# Editing a minibinder against a Flavobacterium DUF4878 protein

The target is a DUF4878 domain-containing protein from Flavobacterium.

Target sequence: MYFNLKKLLLIFVFILSFYSCSNQKVNEKAEAEKDFSLLKIEFFFSEAKQLNRIYDKVECYATGENGDVSMISTIPKNNWEYFMIDVKMKTAWNSKADNVTLTAEVEDTGVYVQFIFKYINSKWQLIKIIDSST

Starting binder, the first template: SLVEKEFEVIDEAGEKLDEFWEKLRKKAEELGGEDAAKLSKKEQQEFGDKLLDDLEDKLAKARQ

Predicted complex (target, then binder):
Amino acid sequence: MYFNLKKLLLIFVFILSFYSCSNQKVNEKAEAEKDFSLLKIEFFFSEAKQLNRIYDKVECYATGENGDVSMISTIPKNNWEYFMIDVKMKTAWNSKADNVTLTAEVEDTGVYVQFIFKYINSKWQLIKIIDSST
Amino acid sequence: SLVEKEFEVIDEAGEKLDEFWEKLRKKAEELGGEDAAKLSKKEQQEFGDKLLDDLEDKLAKARQ
Repeated sequence: MYFNLKKLLLIFVFILSFYSCSNQKVNEKAEAEKDFSLLKIEFFFSEAKQLNRIYDKVECYATGENGDVSMISTIPKNNWEYFMIDVKMKTAWNSKADNVTLTAEVEDTGVYVQFIFKYINSKWQLIKIIDSST
Repeated sequence: SLVEKEFEVIDEAGEKLDEFWEKLRKKAEELGGEDAAKLSKKEQQEFGDKLLDDLEDKLAKARQ
């Protein structure tokens, strides 16, 4: 009776592929967490570092009085202007599954802006700005 | 591990950043107005140059 070596080899290759894929995902998560820590330090302290974290274009949205969000413009990377935090801005970084969000607000002025980053090409890059200022 | 060493370097830089913001905010409150905004930009730029250069040097050493 012929033992099917090809089937056994396919199962073995599949198992190896699973382990390789699992190890790759763990390494990517750790690298993404490291890069998030770098993003928090770099983004507002170097013009070059900020520019390197701007995606090919950034979509800008505004929130209307009724809560509807609509796109109002796009900013191509080569038109990006360096942005520094004002000391009056309160910021908070939030990391969820697929996104990193920086929330910036100025107390008692109604200024409220969200910066949305996505992990692209091993780097957290700015893809979207949502202006919900009142 | 390599990732752990890099996180330690980054965490140290993050602590320096937090200390910087505390000092800058206090100074800006004392100055007020447009003078506070101009000082904040200058101090932020000077701090950033030093912090990031030091961070990159330490990361390079951690990766040896």

Every structure and every shift in binding described here comes from computation, not from measurement.

## 1. Mutant I10E/S40W

Binder Ile10 lies against target Lys34, Ser37 and Leu38, and binder Ser40 against target Val87. What happens when the first becomes charged and the second bulky?

Result: The mutant is predicted to bind more weakly, so the template stays. Glu10 keeps the same neighbours. Trp40 spreads over target Ile85, Asp86 and Val87, but binder Trp21 and Leu24 lose that valine, suggesting that the new ring displaces useful packing.

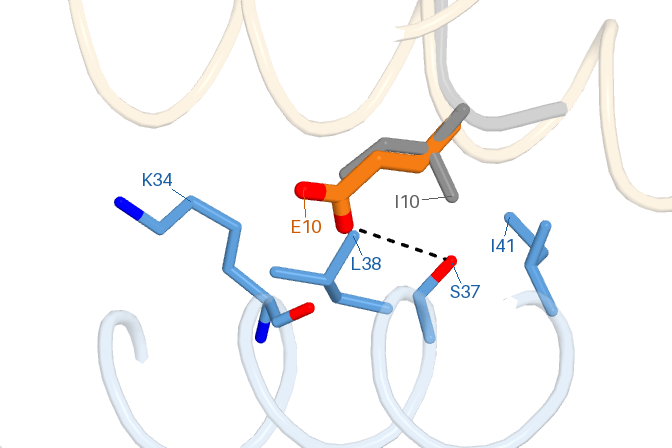
I10E, with the old side chain in gray, the new in orange, and target Lys34, Ser37, Leu38 and Ile41 in blue. In every panel, a dashed line is a polar contact in that particular model; only those that persist from model to model count as bonds in the text.

## 2. Mutant I10M/Q44F

Binder Gln44, on helix 2, touches target Phe45 and Met84. How does a ring fare there, with methionine replacing Ile10 beside target Leu38?

Result: This is a far poorer predicted binder and is dropped. Met10 adds target Ile41, and binder Phe44 meets target Phe44, Phe45 and Ile85. However, binder Phe20 and Trp21 lose target Phe45, so the additions may crowd out existing contacts.

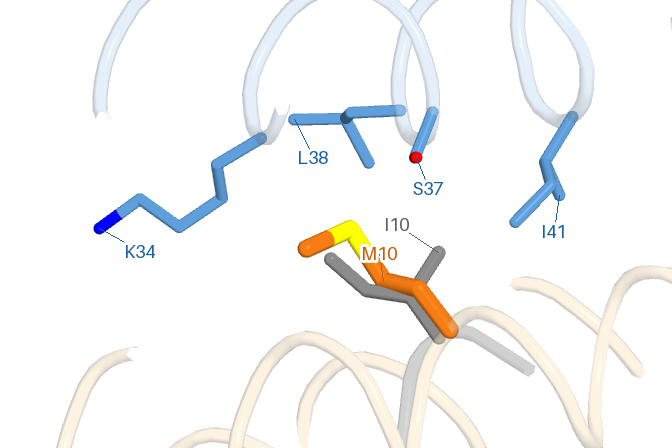
I10M beside target Lys34, Ser37, Leu38 and Ile41.

## 3. Mutant A13L/L24F

On helix 1, binder Ala13 grazes target Ile41, and binder Leu24 rests on target Val87. What does enlarging both do?

Result: By the model, the mutant is much less likely to bind, and it is set aside. Neither larger side chain finds a new partner, and binder Trp21 loses target Val87, perhaps pushed aside by Phe24.

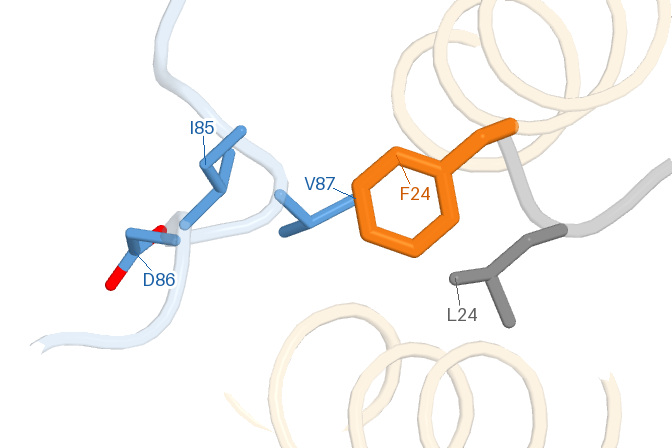
L24F near target Ile85, Asp86 and Val87.

## 4. Mutant L17Q/L52F

Binder Leu17 contacts target Ile41 and Phe45, while binder Leu52 contacts target Glu42, Phe45 and Ser46. What if one turns polar and the other aromatic?

Result: Predicted binding is about the same, and the template is unchanged. Gln17 keeps both partners and hydrogen-bonds to the backbone of target Ile41. Phe52 adds target Ile41 and Lys49. These gains may be offset by the cost of placing an amide among hydrophobic groups.

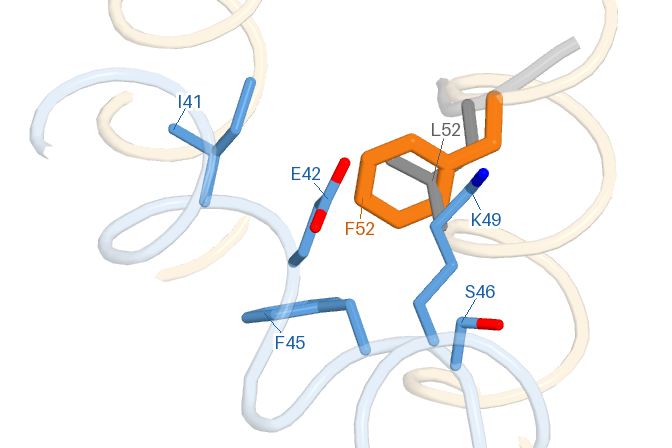
L52F with target Ile41, Glu42, Phe45, Ser46 and Lys49.

## 5. Mutant L55V/E56Q

Binder Leu55 brushes target Leu38 and Ile41, and binder Glu56 forms a salt bridge with target Lys49. What follows from shortening the leucine and neutralizing the acid?

Result: The mutant is a poorer predicted binder and is not kept. Val55 only grazes target Ile41, and Gln56 has no stable partner. The missing charge pair is a plausible cause.

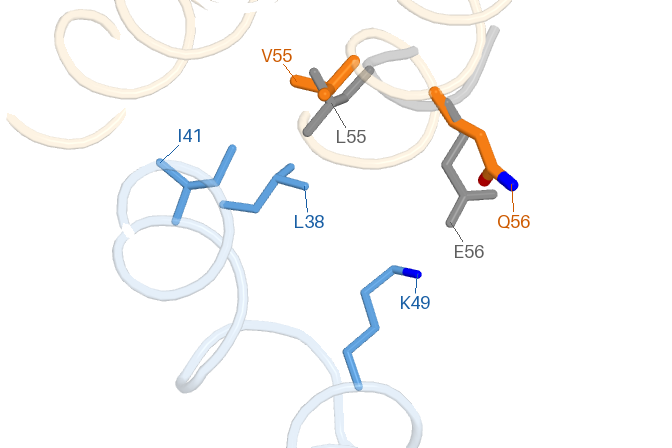
L55V/E56Q facing target Leu38, Ile41 and Lys49.

## 6. Mutant E6Q/F7Y

Binder Glu6 pairs with the charge of target Lys34, and binder Phe7 leans on target Glu33 and Lys34. How do an amide and a phenol compare?

Result: The model finds binding less likely, so neither edit stays. Tyr7 hydrogen-bonds to the backbone of target Ala30 but leaves target Glu33. Gln6 holds target Lys34 by a neutral hydrogen bond, which may be worth less than the salt bridge.

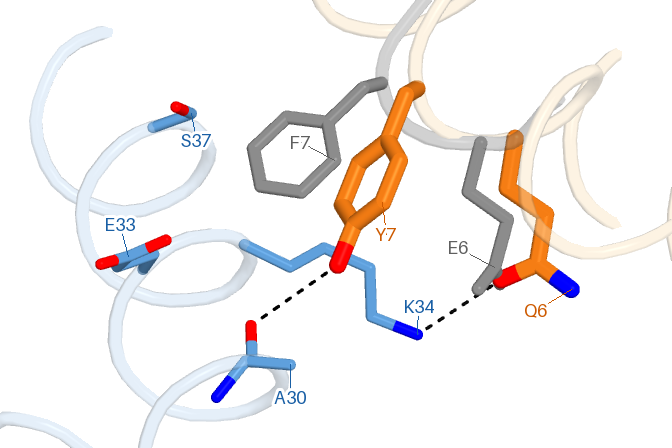
E6Q/F7Y beside target Ala30, Glu33, Lys34 and Ser37.

## 7. Mutant L17I/Q44E

Binder Leu17 meets target Ile41 and Phe45, and binder Gln44 meets target Phe45 and Met84. Do replacements of similar size make any difference?

Result: The mutant is predicted to bind more weakly and is discarded. Ile17 retains both partners, whereas Glu44 keeps only target Met84. A carboxylate probably suits the neighbouring aromatic ring less well than an amide does.

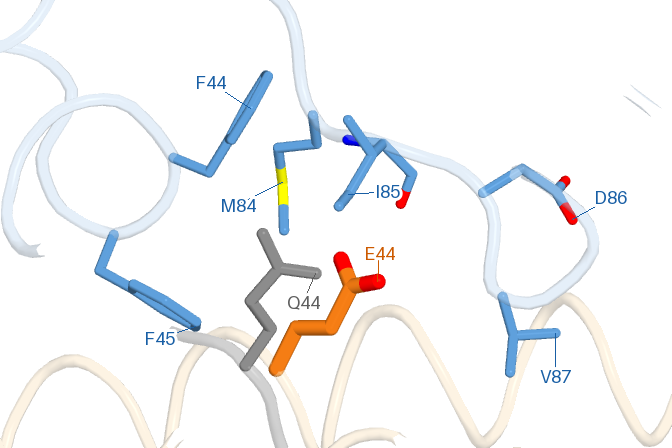
Q44E near target Phe44, Phe45, Met84 and Ile85.

## 8. Mutant F47Y/E56R

Binder Phe47 touches target Phe45, and binder Glu56 bridges to target Lys49. What comes of adding a hydroxyl to the ring and reversing the charge?

Result: The edits make a poorer predicted binder, leaving the template in place. Neither new residue holds a lasting target contact. Arginine cannot form a salt bridge with lysine, and the hydroxyl may disfavor hydrophobic packing; either loss could matter.

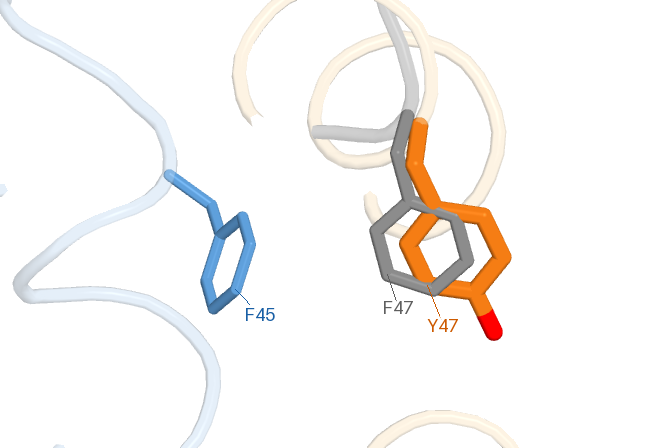
F47Y and target Phe45.

## 9. Mutant L17F/A37E

Binder Leu17 sits on target Ile41 and Phe45, while binder Ala37, on helix 2, has no regular target partner. What do a ring and an acid change?

Result: The mutant is predicted to bind more tightly and becomes the template. Phe17 reaches target Phe44 as well as the old partners, and binder Trp21 joins it there. Glu37 forms a salt bridge with target Lys88, despite lying near the like charge of target Asp86. The larger aromatic cluster, the new charge pair or both may be responsible.

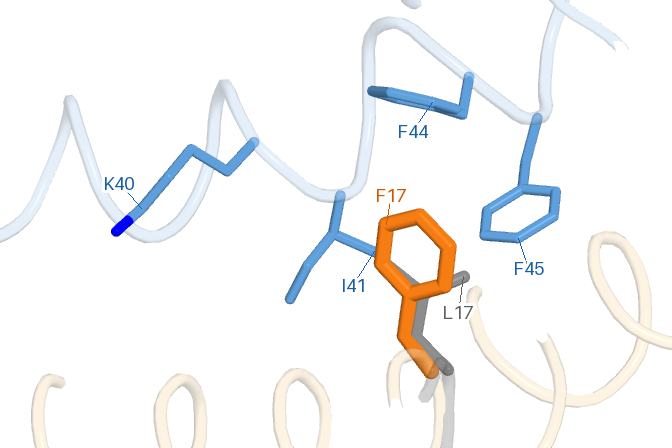
L17F against target Lys40, Ile41, Phe44 and Phe45.

## 10. Mutant L31E/S40L

Leu31, in the binder's loop, makes no sustained target contact, and binder Ser40 now just skims target Val87. Can edits this peripheral matter?

Result: The mutant is more likely to bind, by the model, and both edits enter the template. Neither Glu31 nor Leu40 settles against the target, so the contacts do not explain the gain.

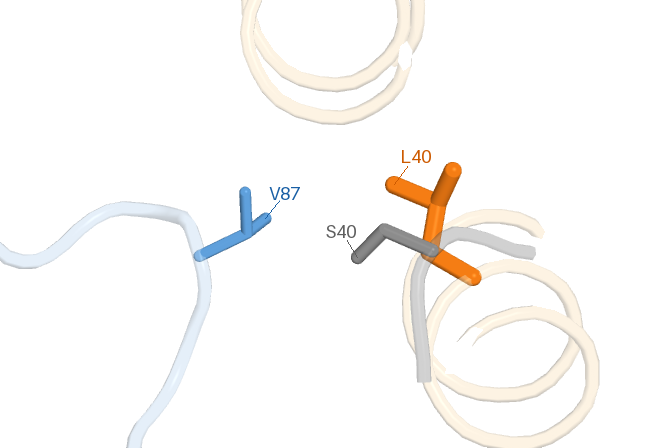
S40L and target Val87.

## 11. Mutant L24I/L52A

Binder Leu24 touches target Val87, and binder Leu52 covers target Glu42, Phe45 and Ser46. What if the first is reshaped and the second cut to a methyl group?

Result: Predicted binding is far weaker, and the template stands. Ile24 keeps its partner, but Ala52 touches only target Lys49. Binder Phe17 loses target Ile41 and binder Trp21 loses target Phe44, suggesting that the missing bulk shifts the whole interface.

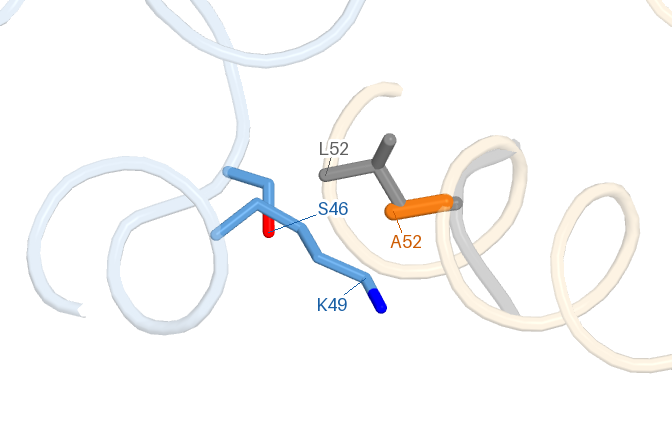
L52A near target Ser46 and Lys49, with the old binder laid onto the new pose.

## 12. Mutant W21Y/E56K

Binder Trp21 spans target Phe44, Phe45, Asp86 and Val87, while binder Glu56 pairs with target Lys49. How do a smaller ring and a positive charge fare?

Result: The model makes this mutant far less likely to bind, and it is dropped. It cannot be placed reliably on the target, so its contacts are unknown. Tyrosine may cover too little surface, and Lys56 may repel target Lys49.

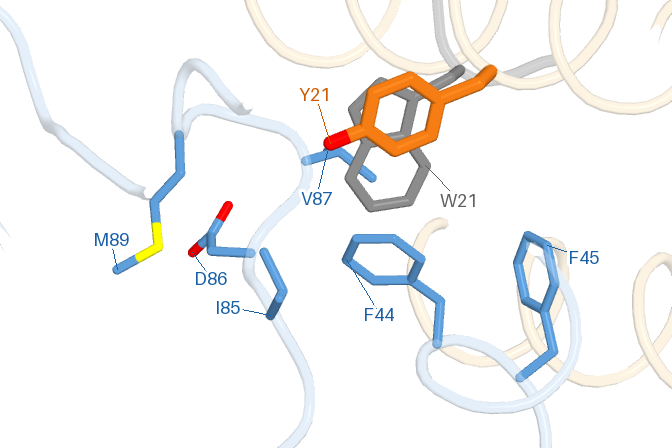
W21Y with target Phe44, Phe45, Asp86 and Val87.

## 13. Mutant D49V/L52F

Binder Asp49 lightly touches target Phe45, and binder Leu52 lies across target Glu42, Phe45 and Ser46. What does more hydrophobic bulk do here?

Result: The mutant is a much poorer predicted binder and is not kept. Val49 has no stable partner. Phe52 again adds target Ile41 and Lys49, while binder Leu51 loses target Phe45. Since mutant 4 tolerates L52F, the cause may lie in D49V or in how Phe52 fits the altered template.

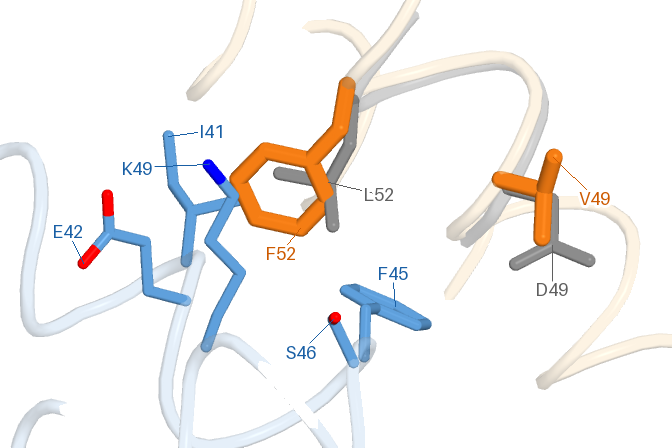
D49V/L52F beside target Ile41, Glu42, Phe45, Ser46 and Lys49.

## 14. Mutant F7W/F17L

Binder Phe7 rests on target Glu33 and Lys34, and binder Phe17 on target Ile41, Phe44 and Phe45. What if the first grows and the second returns to leucine?

Result: The mutant is predicted to bind more weakly, so the template holds. Trp7 gains no partner, and both Leu17 and binder Trp21 lose target Phe44. This supports a role for the ring at position 17, without isolating it.

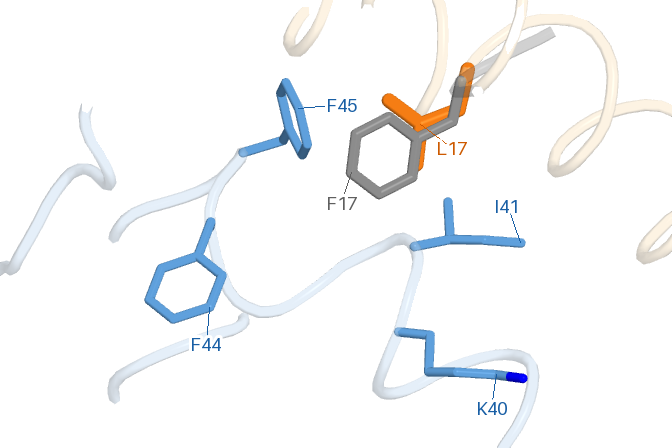
F17L facing target Lys40, Ile41, Phe44 and Phe45.

## 15. Mutant Q44L/F47L

Binder Gln44 contacts target Phe45 and Met84 and now hydrogen-bonds to the backbone of target Ile85. Binder Phe47 also meets target Phe45. How does leucine serve at both positions?

Result: Binding is much less likely, by the model, and both edits are discarded. Leu44 keeps only target Phe45, Leu47 loses steady contact, and binder Phe17 and Trp21 leave target Phe44. Leucine offers neither an amide nor a ring, which probably loosens the cluster.

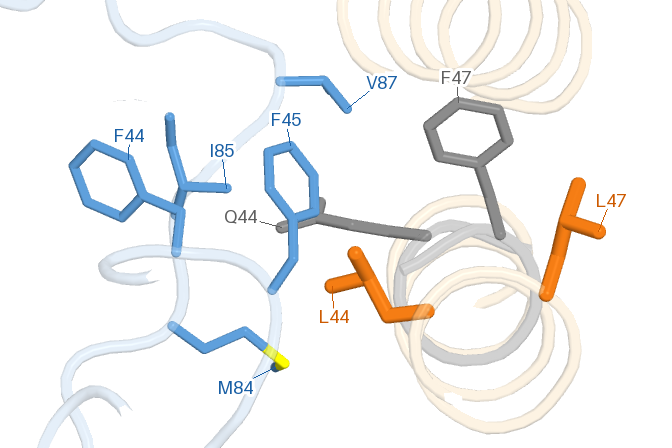
Q44L/F47L near target Phe44, Phe45, Met84 and Ile85.

## 16. Mutant L24Y/Q45F

Binder Leu24 and Gln45 touch target loop residues Val87 and Met84, respectively. What happens when both become aromatic?

Result: This is a poorer predicted binder and is set aside. Tyr24 stays on target Val87, binder Phe45 adds target Tyr82, and binder Gln44 gains a hydrogen bond to the backbone of target Val87. These added contacts leave the decline unexplained.

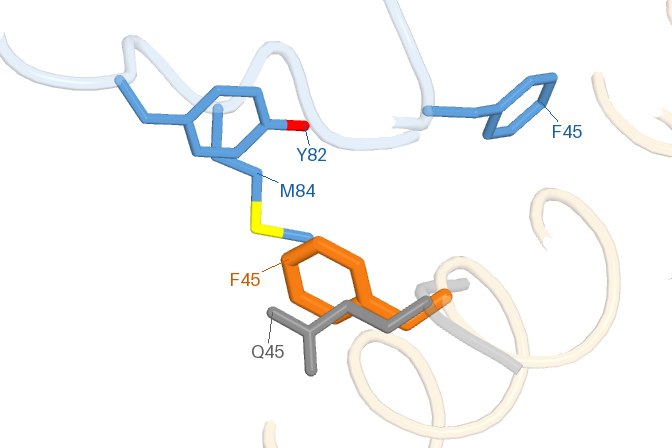
Binder edit Q45F with target Phe45, Tyr82 and Met84.

## 17. Mutant E6D/F47L

Binder Glu6 forms a salt bridge with target Lys34, and binder Phe47 adjoins target Phe45. What does a shorter acid do alongside leucine at position 47?

Result: The mutant is predicted to bind far more weakly and is dropped. Asp6 preserves the bridge. Leu47 and binder Leu51 lose target Phe45, and binder Phe17 and Trp21 again leave target Phe44. The resemblance to mutant 15 makes F47L the likelier cause.

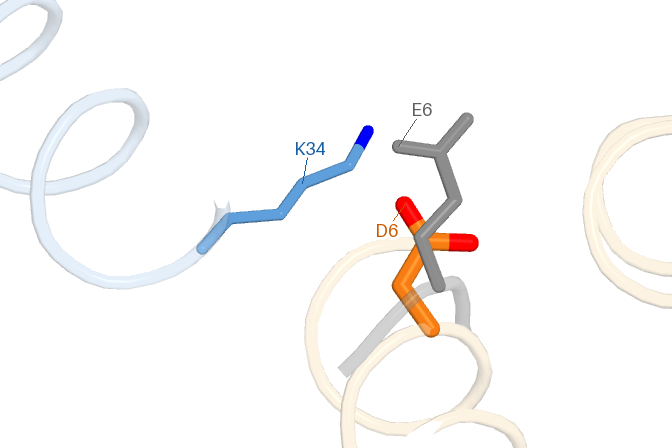
E6D beside target Lys34.

## 18. Mutant F7K/K38A

Binder Phe7 lies against target Glu33 and Lys34, while binder Lys38 has no lasting target contact. What follows from adding a lysine to helix 1 and removing one from helix 2?

Result: The mutant is a better predicted binder and becomes the template. Lys7 keeps both neighbours, and Ala38 remains without a partner. Binder Val3 now meets target Ala30, Glu31 and Lys34, though binder Leu52 loses target Glu42. Lysine may suit this charged surface better than a ring, but it forms no salt bridge, and K38A could contribute too.

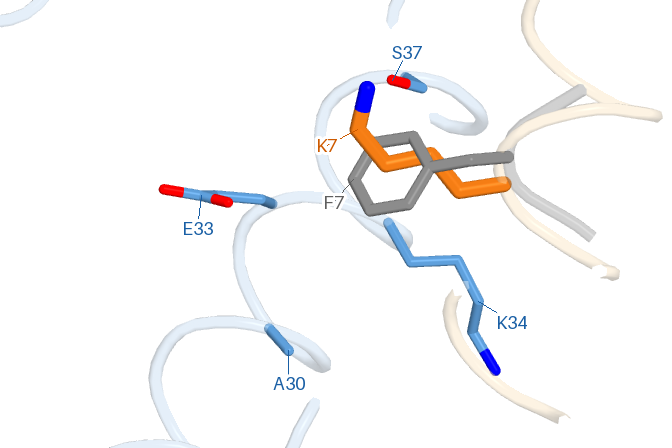
F7K near target Ala30, Glu33, Lys34 and Ser37.

## 19. Mutant R25H/F47K

Binder Arg25 leans on target Val87, and binder Phe47 on target Phe45. How do histidine and lysine fare in their places?

Result: By the model, the mutant is far less likely to bind, and the template stays. His25 hydrogen-bonds to the backbone of target Val87 and touches target Lys88. Lys47 finds no stable partner, binder Leu51 loses target Phe45, and binder Trp21 loses target Phe44. Removing the ring probably unsettles the cluster again.

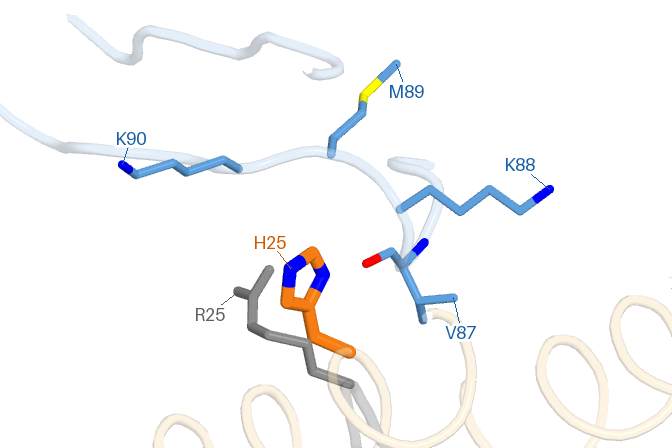
R25H with target Val87, Lys88, Met89 and Lys90.

## What the predictions favor

The best design is mutant 18, which carries F7K/L17F/L31E/A37E/K38A/S40L. It is predicted to bind far more tightly than the starting binder, and its interface is modelled with confidence.

Final sequence: SLVEKEKEVIDEAGEKFDEFWEKLRKKAEEEGGEDAEALLKKEQQEFGDKLLDDLEDKLAKARQ

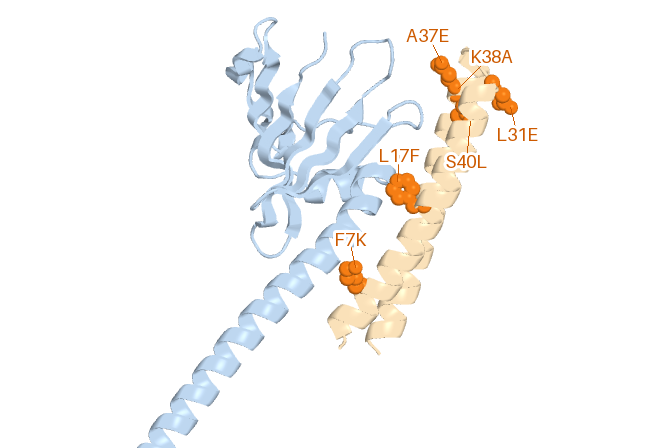
The final complex, with the target in pale blue, the binder in pale orange and the side chains that differ from the start as orange spheres.

Because the edits come in pairs, preferences at single positions are inferences. The predictions favor a hydrophobic cluster around target Ile41, Phe44 and Phe45, built from aromatic binder residues Phe17, Trp21 and Phe47 and supported by binder Leu51 and Leu52. Along the target loop, they favor binder Leu24 against target Val87, and an amide at binder position 44 that can hydrogen-bond to the backbone of target Ile85.

Around this core, they favor acids at binder positions 6, 37 and 56, facing target Lys34, Lys88 and Lys49, respectively. Binder Val3, Lys7 and Ile10 lie along the target helix, where binder Asp11 hydrogen-bonds to target Ser37.

The predictions argue against replacing binder Phe47, Gln44 or Trp21, shrinking binder Leu52, putting a ring at binder position 24, or removing the acids that face the target's lysines. They also argue against bulk that gains new contacts at the expense of the packing around target Phe45 and Val87.